Nanobody substitutions against a DUF3888 domain-containing protein from Bacillales

Target sequence: MRRPSILLVSITLLFLITTKVYSQDELTREKLLEETLLVRFDPTILEITDKLFMCERIIDIKRVDGDRKHEITIEVVTFEQAHSPPYDLFRITLIDTPSEINVINVKRARNLSTEQLNKHCGFKEGDM

Starting nanobody (binder), numbered sequentially along the chain: QVQLVESGGGLVQPGGSLRLSCAASGSFFGIRLIGWYRQAPGEQRESVASMFLAFKEIYADSVKGRFTISRDNAKNTVALQMNSLKPEDTAVYYCHAISASRPGFASYWGQGTQVTVSS

Co-folded model of the target and the binder:
């Protein structure tokens, strides 16, 4: 009873370790779906910001009226030539339908600090 | 990890044309900005032409109408067609790429190719 229990625990720990390592390196289906959707909105985002941008992500999605109309909130960080400051945070809310994309709200936080930029973009210290 | 290799530089007479090519090897996915910079002796490196998100073309004012950037996704190459070349276009031309991924960027530079516009 002691030996089988010890062996069972060891097998379980090895399984958990290997599962964790394996899953750390894979792009999830959710991340790929987000990427696919963001690429669709790139021209709309660029028209709104009128600046090059990075660190785009979808922060909220809601059904508005059935399954063909969605309210989507996107964040991006804009930059100047050569990825230089000022860095501005845009939060863009749009309505997406089969026939059109309508921007309904835009918020802008100007001149992010390095700390704010790193938090929003997930940058490690020294990346910028 | 992207490696960039330029080709197509050389000597040309004023009014002539050259086509630069930049081949990207390794993981080409995730490139957000790719393009061309140039540097003449004693000058700072300057942006010439870039392509943002595979659709938005950006040109320096000094080359608009004369230079055209293009991308061939099948070959993982970016080209710069340079027409109506002037002596002031003489420089080393560098391919430059920026990969954006979480949590950050990576910036990649080619080795450079010399373009000389002279009689």
């Amino acid at each position: 009873m002691r030996r089988p229990s010890i062996l069972l625990v060891s097998i379980t720990l090895l399984f958990l370790i290997t599962t964790k390592v394996y899953s750390q390196d894979e792009l999830t289906r959710e991340k790929l779906l987000e990427e696919t959707l963001l690429v669709r909105f790139d021209p709309t985002i660029l028209e709104i910001t009128d600046k090059l941008f990075m660190c785009e992500r979808i922060i909220d999605i809601k059904r508005v009226d059935g399954d063909r109309k969605h309210e989507i909130t996107i964040e991006v960080v804009t930059f100047e030539q050569a990825h230089s400051p000022p860095y501005d945070l845009f939060r863009i809310t749009l309505i997406d339908t089969p026939s059109e994309i309508n921007v309904i709200n835009v918020k802008r936080a100007r001149n992010l600090s390095t700390e704010q930029l790193n938090k929003h973009c997930g940058f490690k210290e020294g990346d910028m | 990890q992207v490696q960039l290799v330029e080709s197509g530089g050389g000597l040309v007479q004023p009014g002539g044309s050259l086509r630069l090519s930049c081949a990207a090897s390794g993981s080409f996915f995730g490139i957000r900005l790719i393009g061309w910079y140039r540097q003449a002796p004693g000058e700072q490196r300057e942006s010439v032409a870039s392509m943002f998100l595979a659709f938005k073309e950006i040109y320096a004012d000094s080359v608009k109408g004369r230079f055209t950037i293009s991308r061939d996704n099948a070959k993982n190459t970016v080209a710069l067609q340079m027409n109506s070349l002037k002596p002031e276009d003489t420089a080393v031309y560098y391919c430059h790429a920026i990969s954006a991924s979480r949590p950050g960027f990576a910036s990649y530079w080619g080795q450079g190719t010399q373009v000389t516009v002279s009689s």

All structures and binding changes here are a computational model's predictions, not measurements.

1. Problem: The binder's CDR3 receives I to F at position 98 and S to T at position 101. I98 rests against target H83, while S101 has no steady partner. How does predicted binding respond? Solution: It is stronger, and this variant becomes the parent sequence. F98 reaches target M54 and F79 as well as H83, T101 grazes target F123, and binder A100 gains contact with M54. The larger ring probably fills this mostly nonpolar patch better, although the two substitutions cannot be separated.

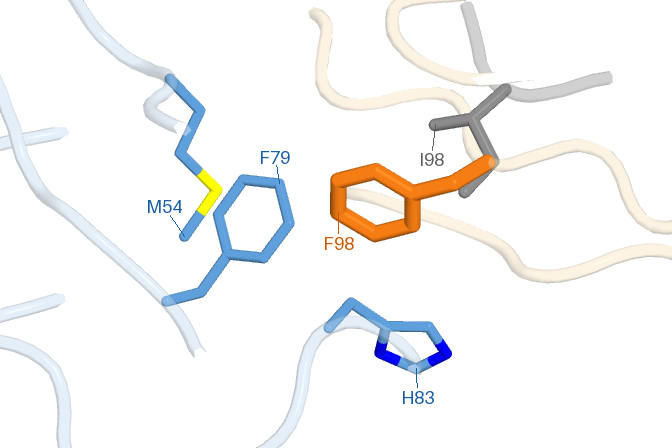
I to F at position 98 beside target M54, F79 and H83, with the old side chain gray, the new one orange and target residues blue. Only one of the repeated predictions is pictured each time, with dashes for its possible hydrogen bonds; a bond that most other predictions lack is treated as absent in the text.

2. Problem: Binder F52, in CDR2, lies against target L46, L52 and F53, and binder G104, in CDR3, brushes target F123 and D127. What follows from F to L at position 52 with G to M at position 104? Solution: Computed binding drops sharply, and the parent sequence stays. The model cannot place this binder reliably, so no new contacts explain the result. Losing the ring or crowding the glycine's place could each contribute.

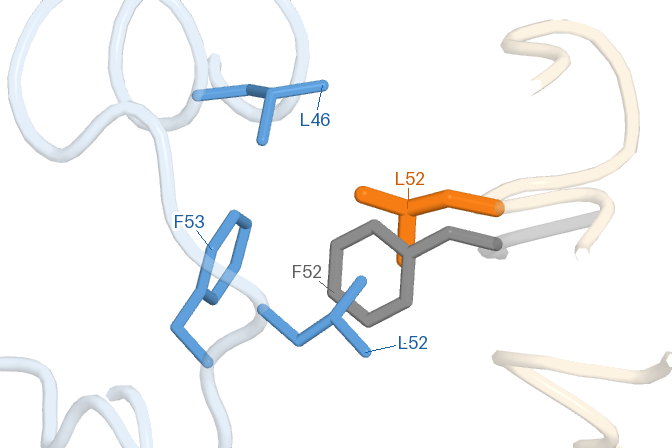
F to L at position 52, with target L46, L52 and F53.

3. Problem: Binder F98 touches target M54, F79 and H83, while binder P103 skims target F123, K124 and D127. What is the effect of F to H at position 98 and P to I at position 103? Solution: The calculation disfavors the pair, which is dropped. H98 hydrogen bonds to H83 but leaves M54 and F79, and I103 makes only light contact. The polar bond probably fails to repay the lost hydrophobic packing.

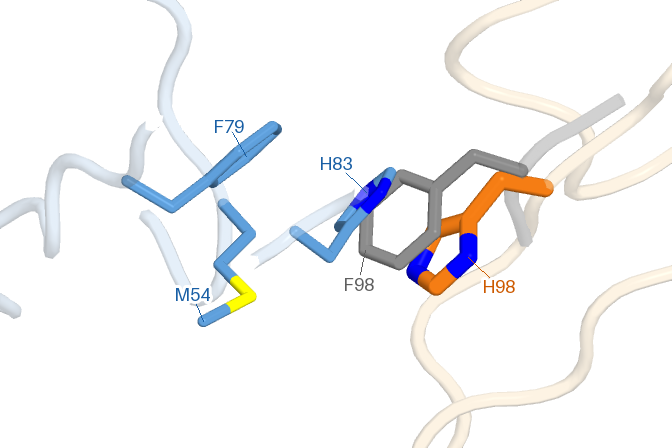
F to H at position 98, with target M54, F79 and H83.

4. Problem: In CDR1, binder R32 forms a salt bridge with target E56, hydrogen bonds to the backbone of target F53 and leans on target M54. In CDR3, binder F105 meets target F123 and M128. How do R to F at position 32 and F to D at position 105 fare? Solution: They are expected to reduce affinity and are not kept. F32 retains only M54, and D105 has no lasting contact. Each side chain seems mismatched: a ring cannot pair with glutamate, and a carboxylate suits a greasy surface poorly.

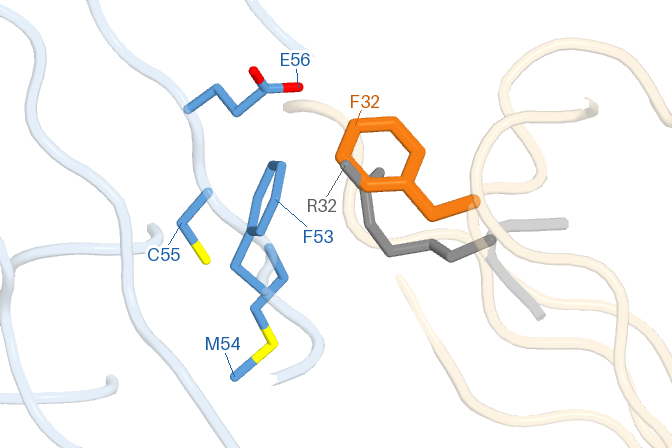
R to F at position 32, with target F53, M54, C55 and E56.

5. Problem: Binder T101 grazes target F123, and binder P103 lightly touches target F123, K124 and D127. What happens with T to M at position 101 and P to N at position 103? Solution: Computed binding is essentially unchanged, so the parent sequence remains. M101 still grazes F123, and N103 brushes K124 and D127. Both positions appear peripheral enough to tolerate different chemistry.

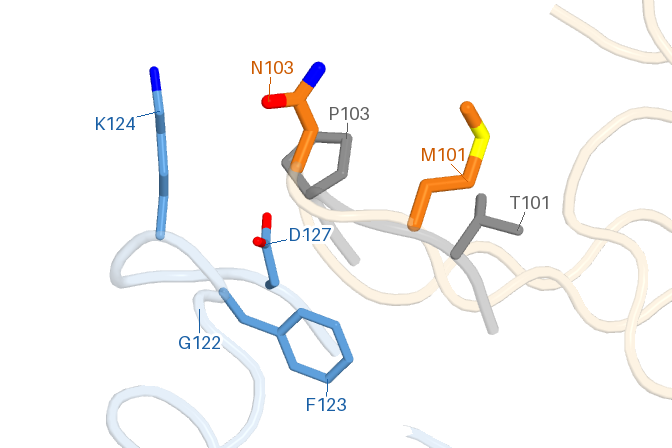
T to M at position 101 and P to N at position 103, with target G122, F123, K124 and D127.

6. Problem: In CDR2, binder L53 sits against target D42 and F53, and binder F55 covers target D42, P43 and L46. What do L to F at position 53 and F to T at position 55 do? Solution: Predicted binding is far weaker, and the variant is discarded. No reliable bound arrangement emerges, leaving the cause uncertain. Threonine may be too small to cover the target helix, or the new ring too bulky for its place.

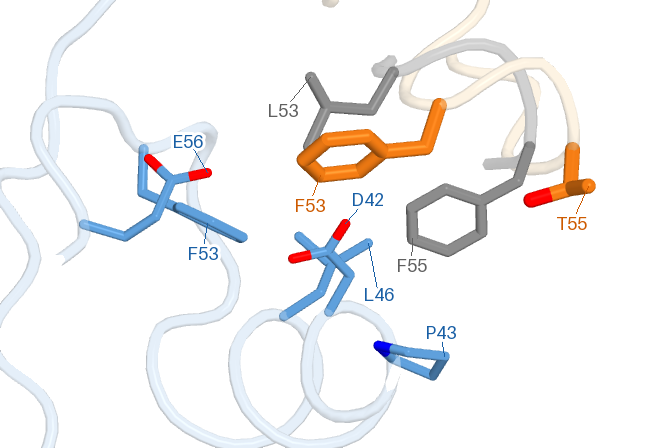
L to F at position 53 and F to T at position 55, with target D42, P43, L46, F53 and E56.

7. Problem: Binder F55 contacts target D42, P43 and L46, and binder K56 also rests on L46. How does the calculation treat F to Y at position 55 with K to T at position 56? Solution: It disfavors them, so neither is retained. T56 keeps L46, but Y55 only skims D42 and P43. Binder Y37 gains target A82, while binder R32 loses its backbone hydrogen bond and A100 loses target M54. The added hydroxyl may keep the ring from seating closely.

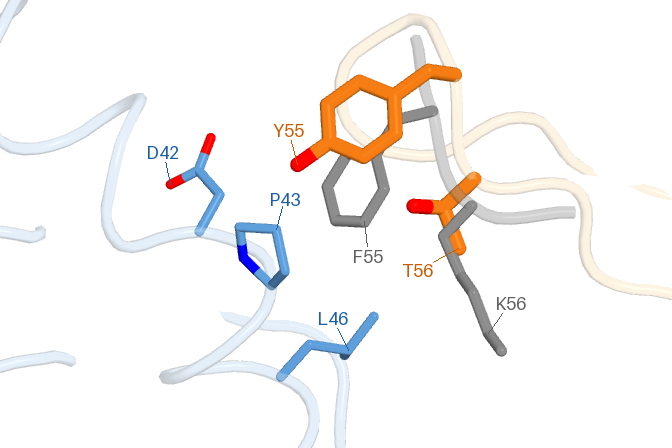
F to Y at position 55 and K to T at position 56, with target D42, P43 and L46.

8. Problem: Binder I58, in CDR2, touches target L52, and binder S107, in CDR3, hydrogen bonds to target H83. What comes of I to L at position 58 and S to D at position 107? Solution: Computed binding goes up, and both substitutions enter the parent sequence. L58 and D107 keep the same partners, so the contacts alone do not explain the gain. Aspartate may accept a firmer hydrogen bond from histidine, or leucine may fit more snugly.

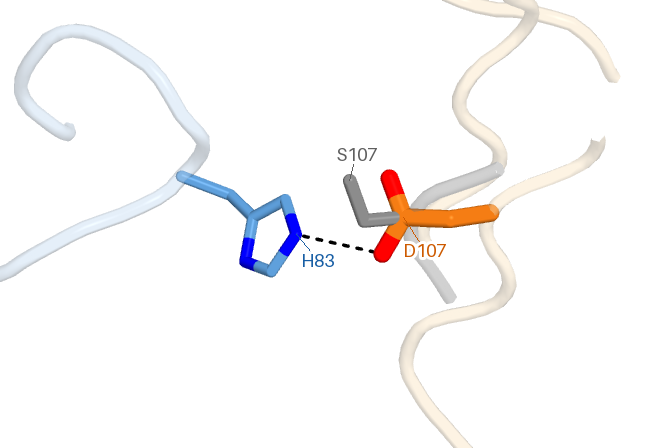
S to D at position 107, with target H83.

9. Problem: Binder F52 nestles against target L46, L52 and F53. Binder P103 now lies against target K124, with a hydrogen bond between their backbones. What is expected of F to I at position 52 and P to W at position 103? Solution: Predicted affinity falls steeply, and the parent sequence stands. I52 keeps only target L52, and W103 loses K124, merely brushing F123 and D127. Binder A100 gains target F79, but binder R32, L58 and F105 all lose packing. As in variant 2, removing the ring may undermine a hydrophobic anchor, though the bulky tryptophan could share responsibility.

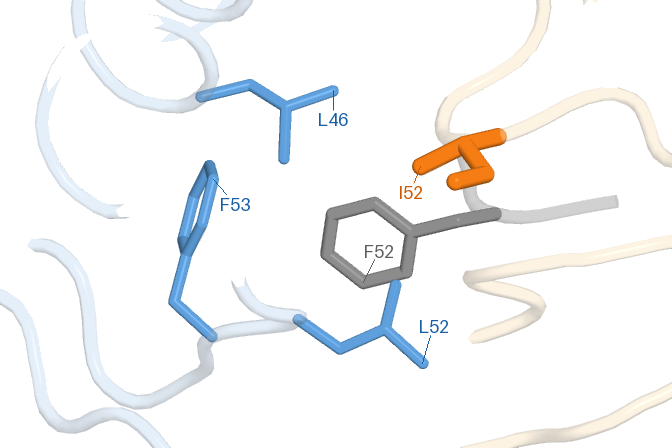
F to I at position 52, with target L46, L52 and F53.

10. Problem: Binder F105 now spans target M54, H83, Y87, F123 and M128, and binder D107 hydrogen bonds to H83. How do F to S at position 105 and D to Q at position 107 perform? Solution: Predicted binding is weaker, so both are dropped. S105 has no steady partner, while Q107 rests on H83 and bonds to the backbone of target A82. Contacts rearrange elsewhere, and binder P103 loses its bond to target K124. Serine probably leaves the ring's hydrophobic niche unfilled.

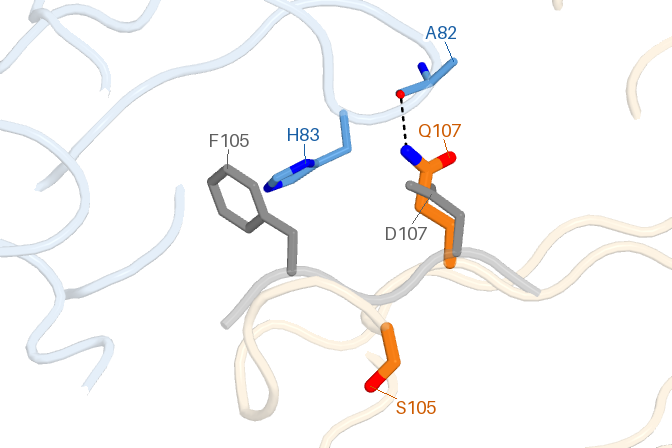
F to S at position 105 and D to Q at position 107, with target A82 and H83 and the old binder laid onto the new pose.

11. Problem: Binder L53 touches target D42 and F53, and binder F105 occupies the niche around target M54 and F123. What results from L to N at position 53 with F to S at position 105? Solution: Computed binding goes down, and the parent sequence is unchanged. N53 hydrogen bonds to D42 but leaves target F53, while S105 only grazes target H83 and F123. Binder Y37 picks up target A82, yet the bond to target K124 disappears again. The new polar contacts apparently cannot replace the lost nonpolar ones.

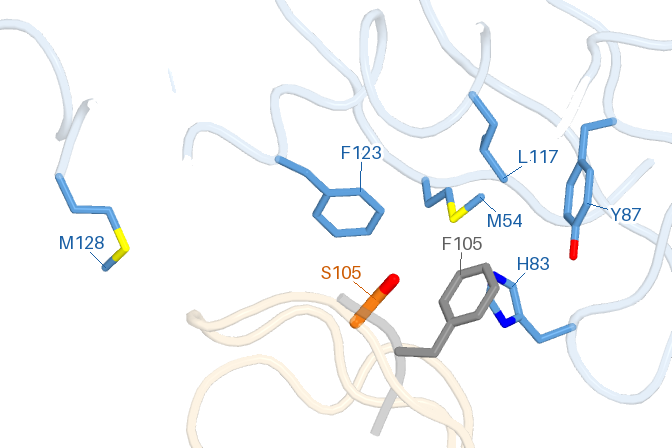
F to S at position 105, with target M54, H83, Y87, L117, F123 and M128.

12. Problem: Binder L53 lies against target D42 and F53, while binder G104 skims target F123 and D127. Where do L to R at position 53 and G to V at position 104 lead? Solution: The calculation strongly disfavors this variant, and it is set aside. R53 forms salt bridges with target D42 and E56 but leaves target F53, and V104 makes no steady contact. Despite gains at binder Y37 and F98, binder F52, A100 and F105 lose packing. The long charged side chain may disturb the hydrophobic fit, or branched valine may distort CDR3.

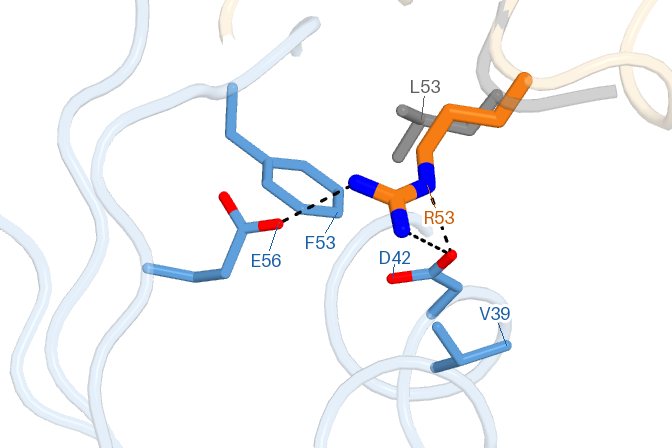
L to R at position 53, with target V39, D42, F53 and E56.

13. Problem: Binder F52 contacts target L46, L52 and F53, and binder F105 contacts target M54, H83, Y87, F123 and M128. What about F to M at position 52 and F to Y at position 105? Solution: The pair is expected to reduce affinity and is not adopted. M52 loses target F53. Y105 keeps M54 and F123 and hydrogen bonds to the backbone of target C55. The binder shifts, its K56 gaining a salt bridge with target D50 while its R32 and A100 leave M54 and its P103 loses the K124 bond. Even these similar side chains seem to alter the fit.

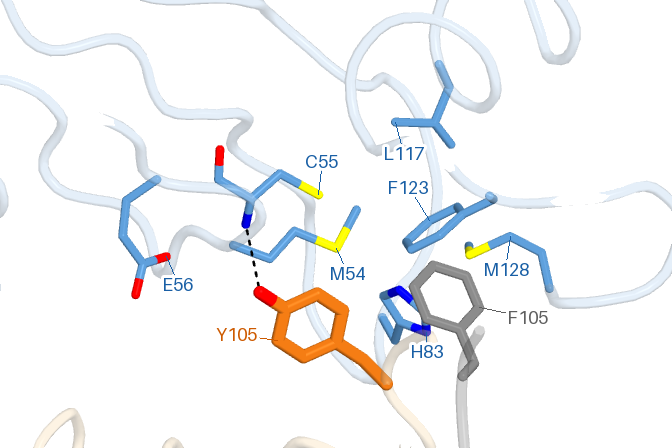
F to Y at position 105, with target M54, C55, E56, H83, L117, F123 and M128.

14. Problem: Binder P103 touches target K124 and bonds to its backbone, while binder A106 has no steady partner. How do P to K at position 103 and A to R at position 106 affect the prediction? Solution: They are expected to enhance affinity and join the parent sequence. K103 just reaches target D127, R106 has no lasting contact, and binder R102 takes over the backbone bond to K124. These contacts offer little explanation, though added positive charge near D127 or a resettled loop might help.

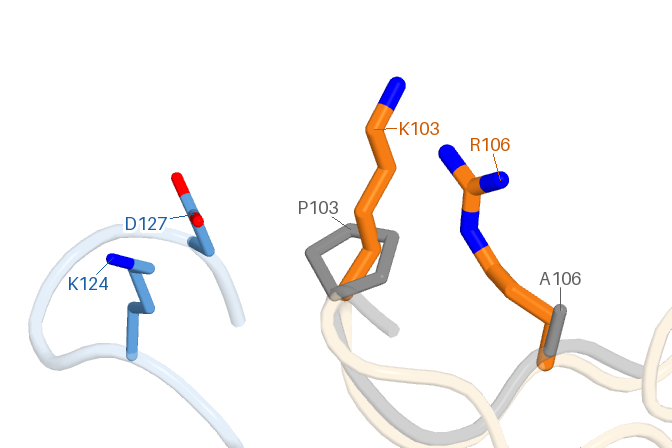
P to K at position 103 and A to R at position 106, with target K124 and D127.

15. Problem: Binder L58 rests on target L52, and binder G104 brushes target F123. What follows from L to I at position 58, restoring the starting residue, with G to S at position 104? Solution: Predicted binding is weaker, and neither is kept. Both residues retain their partners, and binder L33 and F98 gain packing, but binder R102 loses its bond to target K124. Glycine may permit a loop shape that supports this bond, although position 58 could also matter.

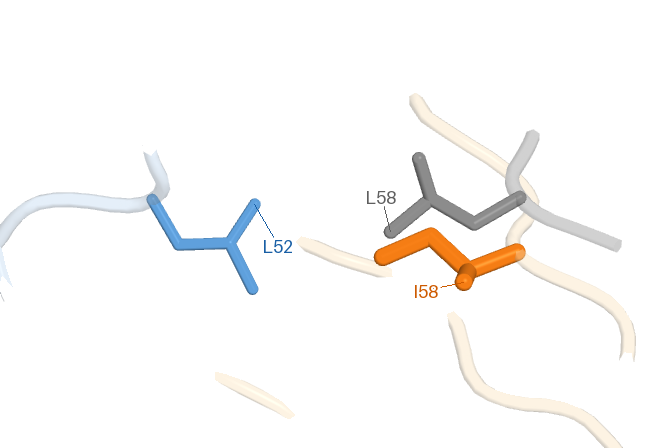
L to I at position 58, with target L52.

16. Problem: Binder R32 touches target M54 and forms a salt bridge with target E56, while binder R102 bonds to target K124 through its backbone. What do R to K at position 32 and R to D at position 102 yield? Solution: Computed binding goes down, leaving the parent sequence in place. K32 keeps both contacts, and binder L33 and F98 gain packing, but D102 loses the backbone bond and only skims target C121 to K124 and D127. A negative charge near D127 may push the loop away.

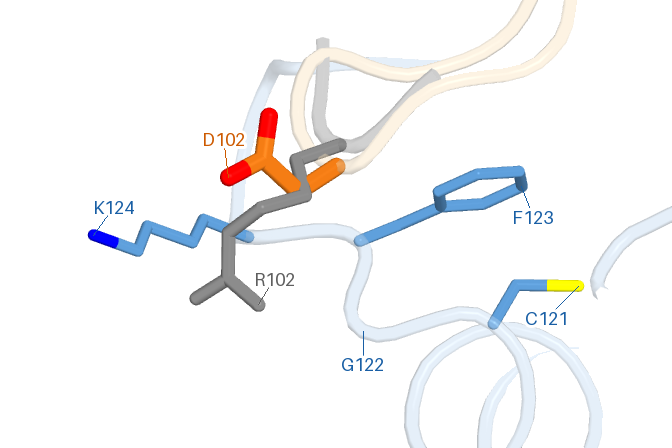
R to D at position 102, with target C121, G122, F123 and K124.

17. Problem: Binder R32 engages target M54 and E56, and binder G104 grazes target F123. How does R to K at position 32 combine with G to S at position 104? Solution: The variant is disfavored by the calculation and is dropped. K32 preserves its partners, S104 brushes target F123 and D127, and binder F29, F98 and F105 gain contacts. Binder R102 again loses its bond to target K124, as in variant 15, which casts suspicion on the serine without clearing the lysine.

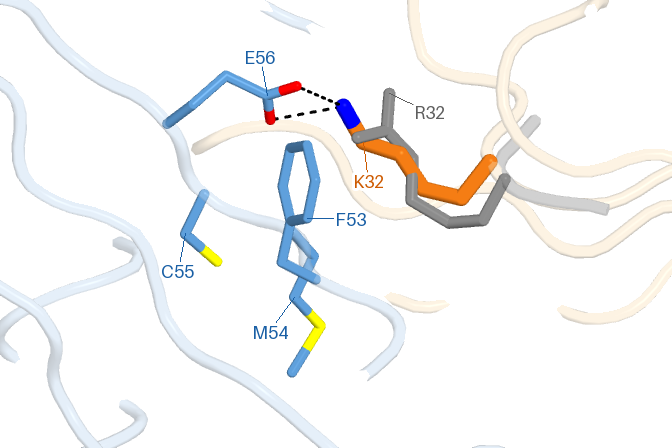
R to K at position 32, with target F53, M54, C55 and E56.

The best design is variant 14, which carries the substitutions from variants 1, 8 and 14. Its predicted binding is far stronger than that of the starting nanobody, and its modelled interface is moderately confident.

Final sequence: QVQLVESGGGLVQPGGSLRLSCAASGSFFGIRLIGWYRQAPGEQRESVASMFLAFKELYADSVKGRFTISRDNAKNTVALQMNSLKPEDTAVYYCHAFSATRKGFRDYWGQGTQVTVSS

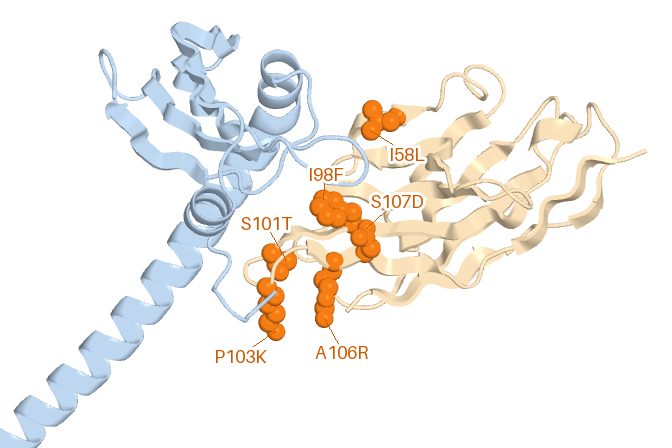
The final complex, with the target pale blue, the binder pale orange and side chains that differ from the start as orange spheres.

For this target, the predictions favor hydrophobic coverage of two neighboring surfaces. From CDR2, binder F52, L53, F55 and L58, helped by K56, cover target D42, P43, L46, L52 and F53. From CDR3, binder F98 meets target F79 and H83, while binder A100 and F105 contact target M54, with F105 extending to Y87 and F123. Phenylalanine is preferred at positions 52, 55, 98 and 105, and leucine at 53 and perhaps 58.

Around this packing, the favored polar contacts are binder R32 with target E56, binder D107 with target H83, and the backbone of binder R102 with target K124. Positions 101 and 103 appear more tolerant, and positive charge at 103 and 106 is compatible with stronger predicted binding.

The calculations argue against shrinking the aromatic anchors, adding hydroxyls to them, trading nonpolar packing for new hydrogen bonds or salt bridges, replacing G104, or making position 102 acidic. Because every variant changes two residues, each preference for a single position remains an inference.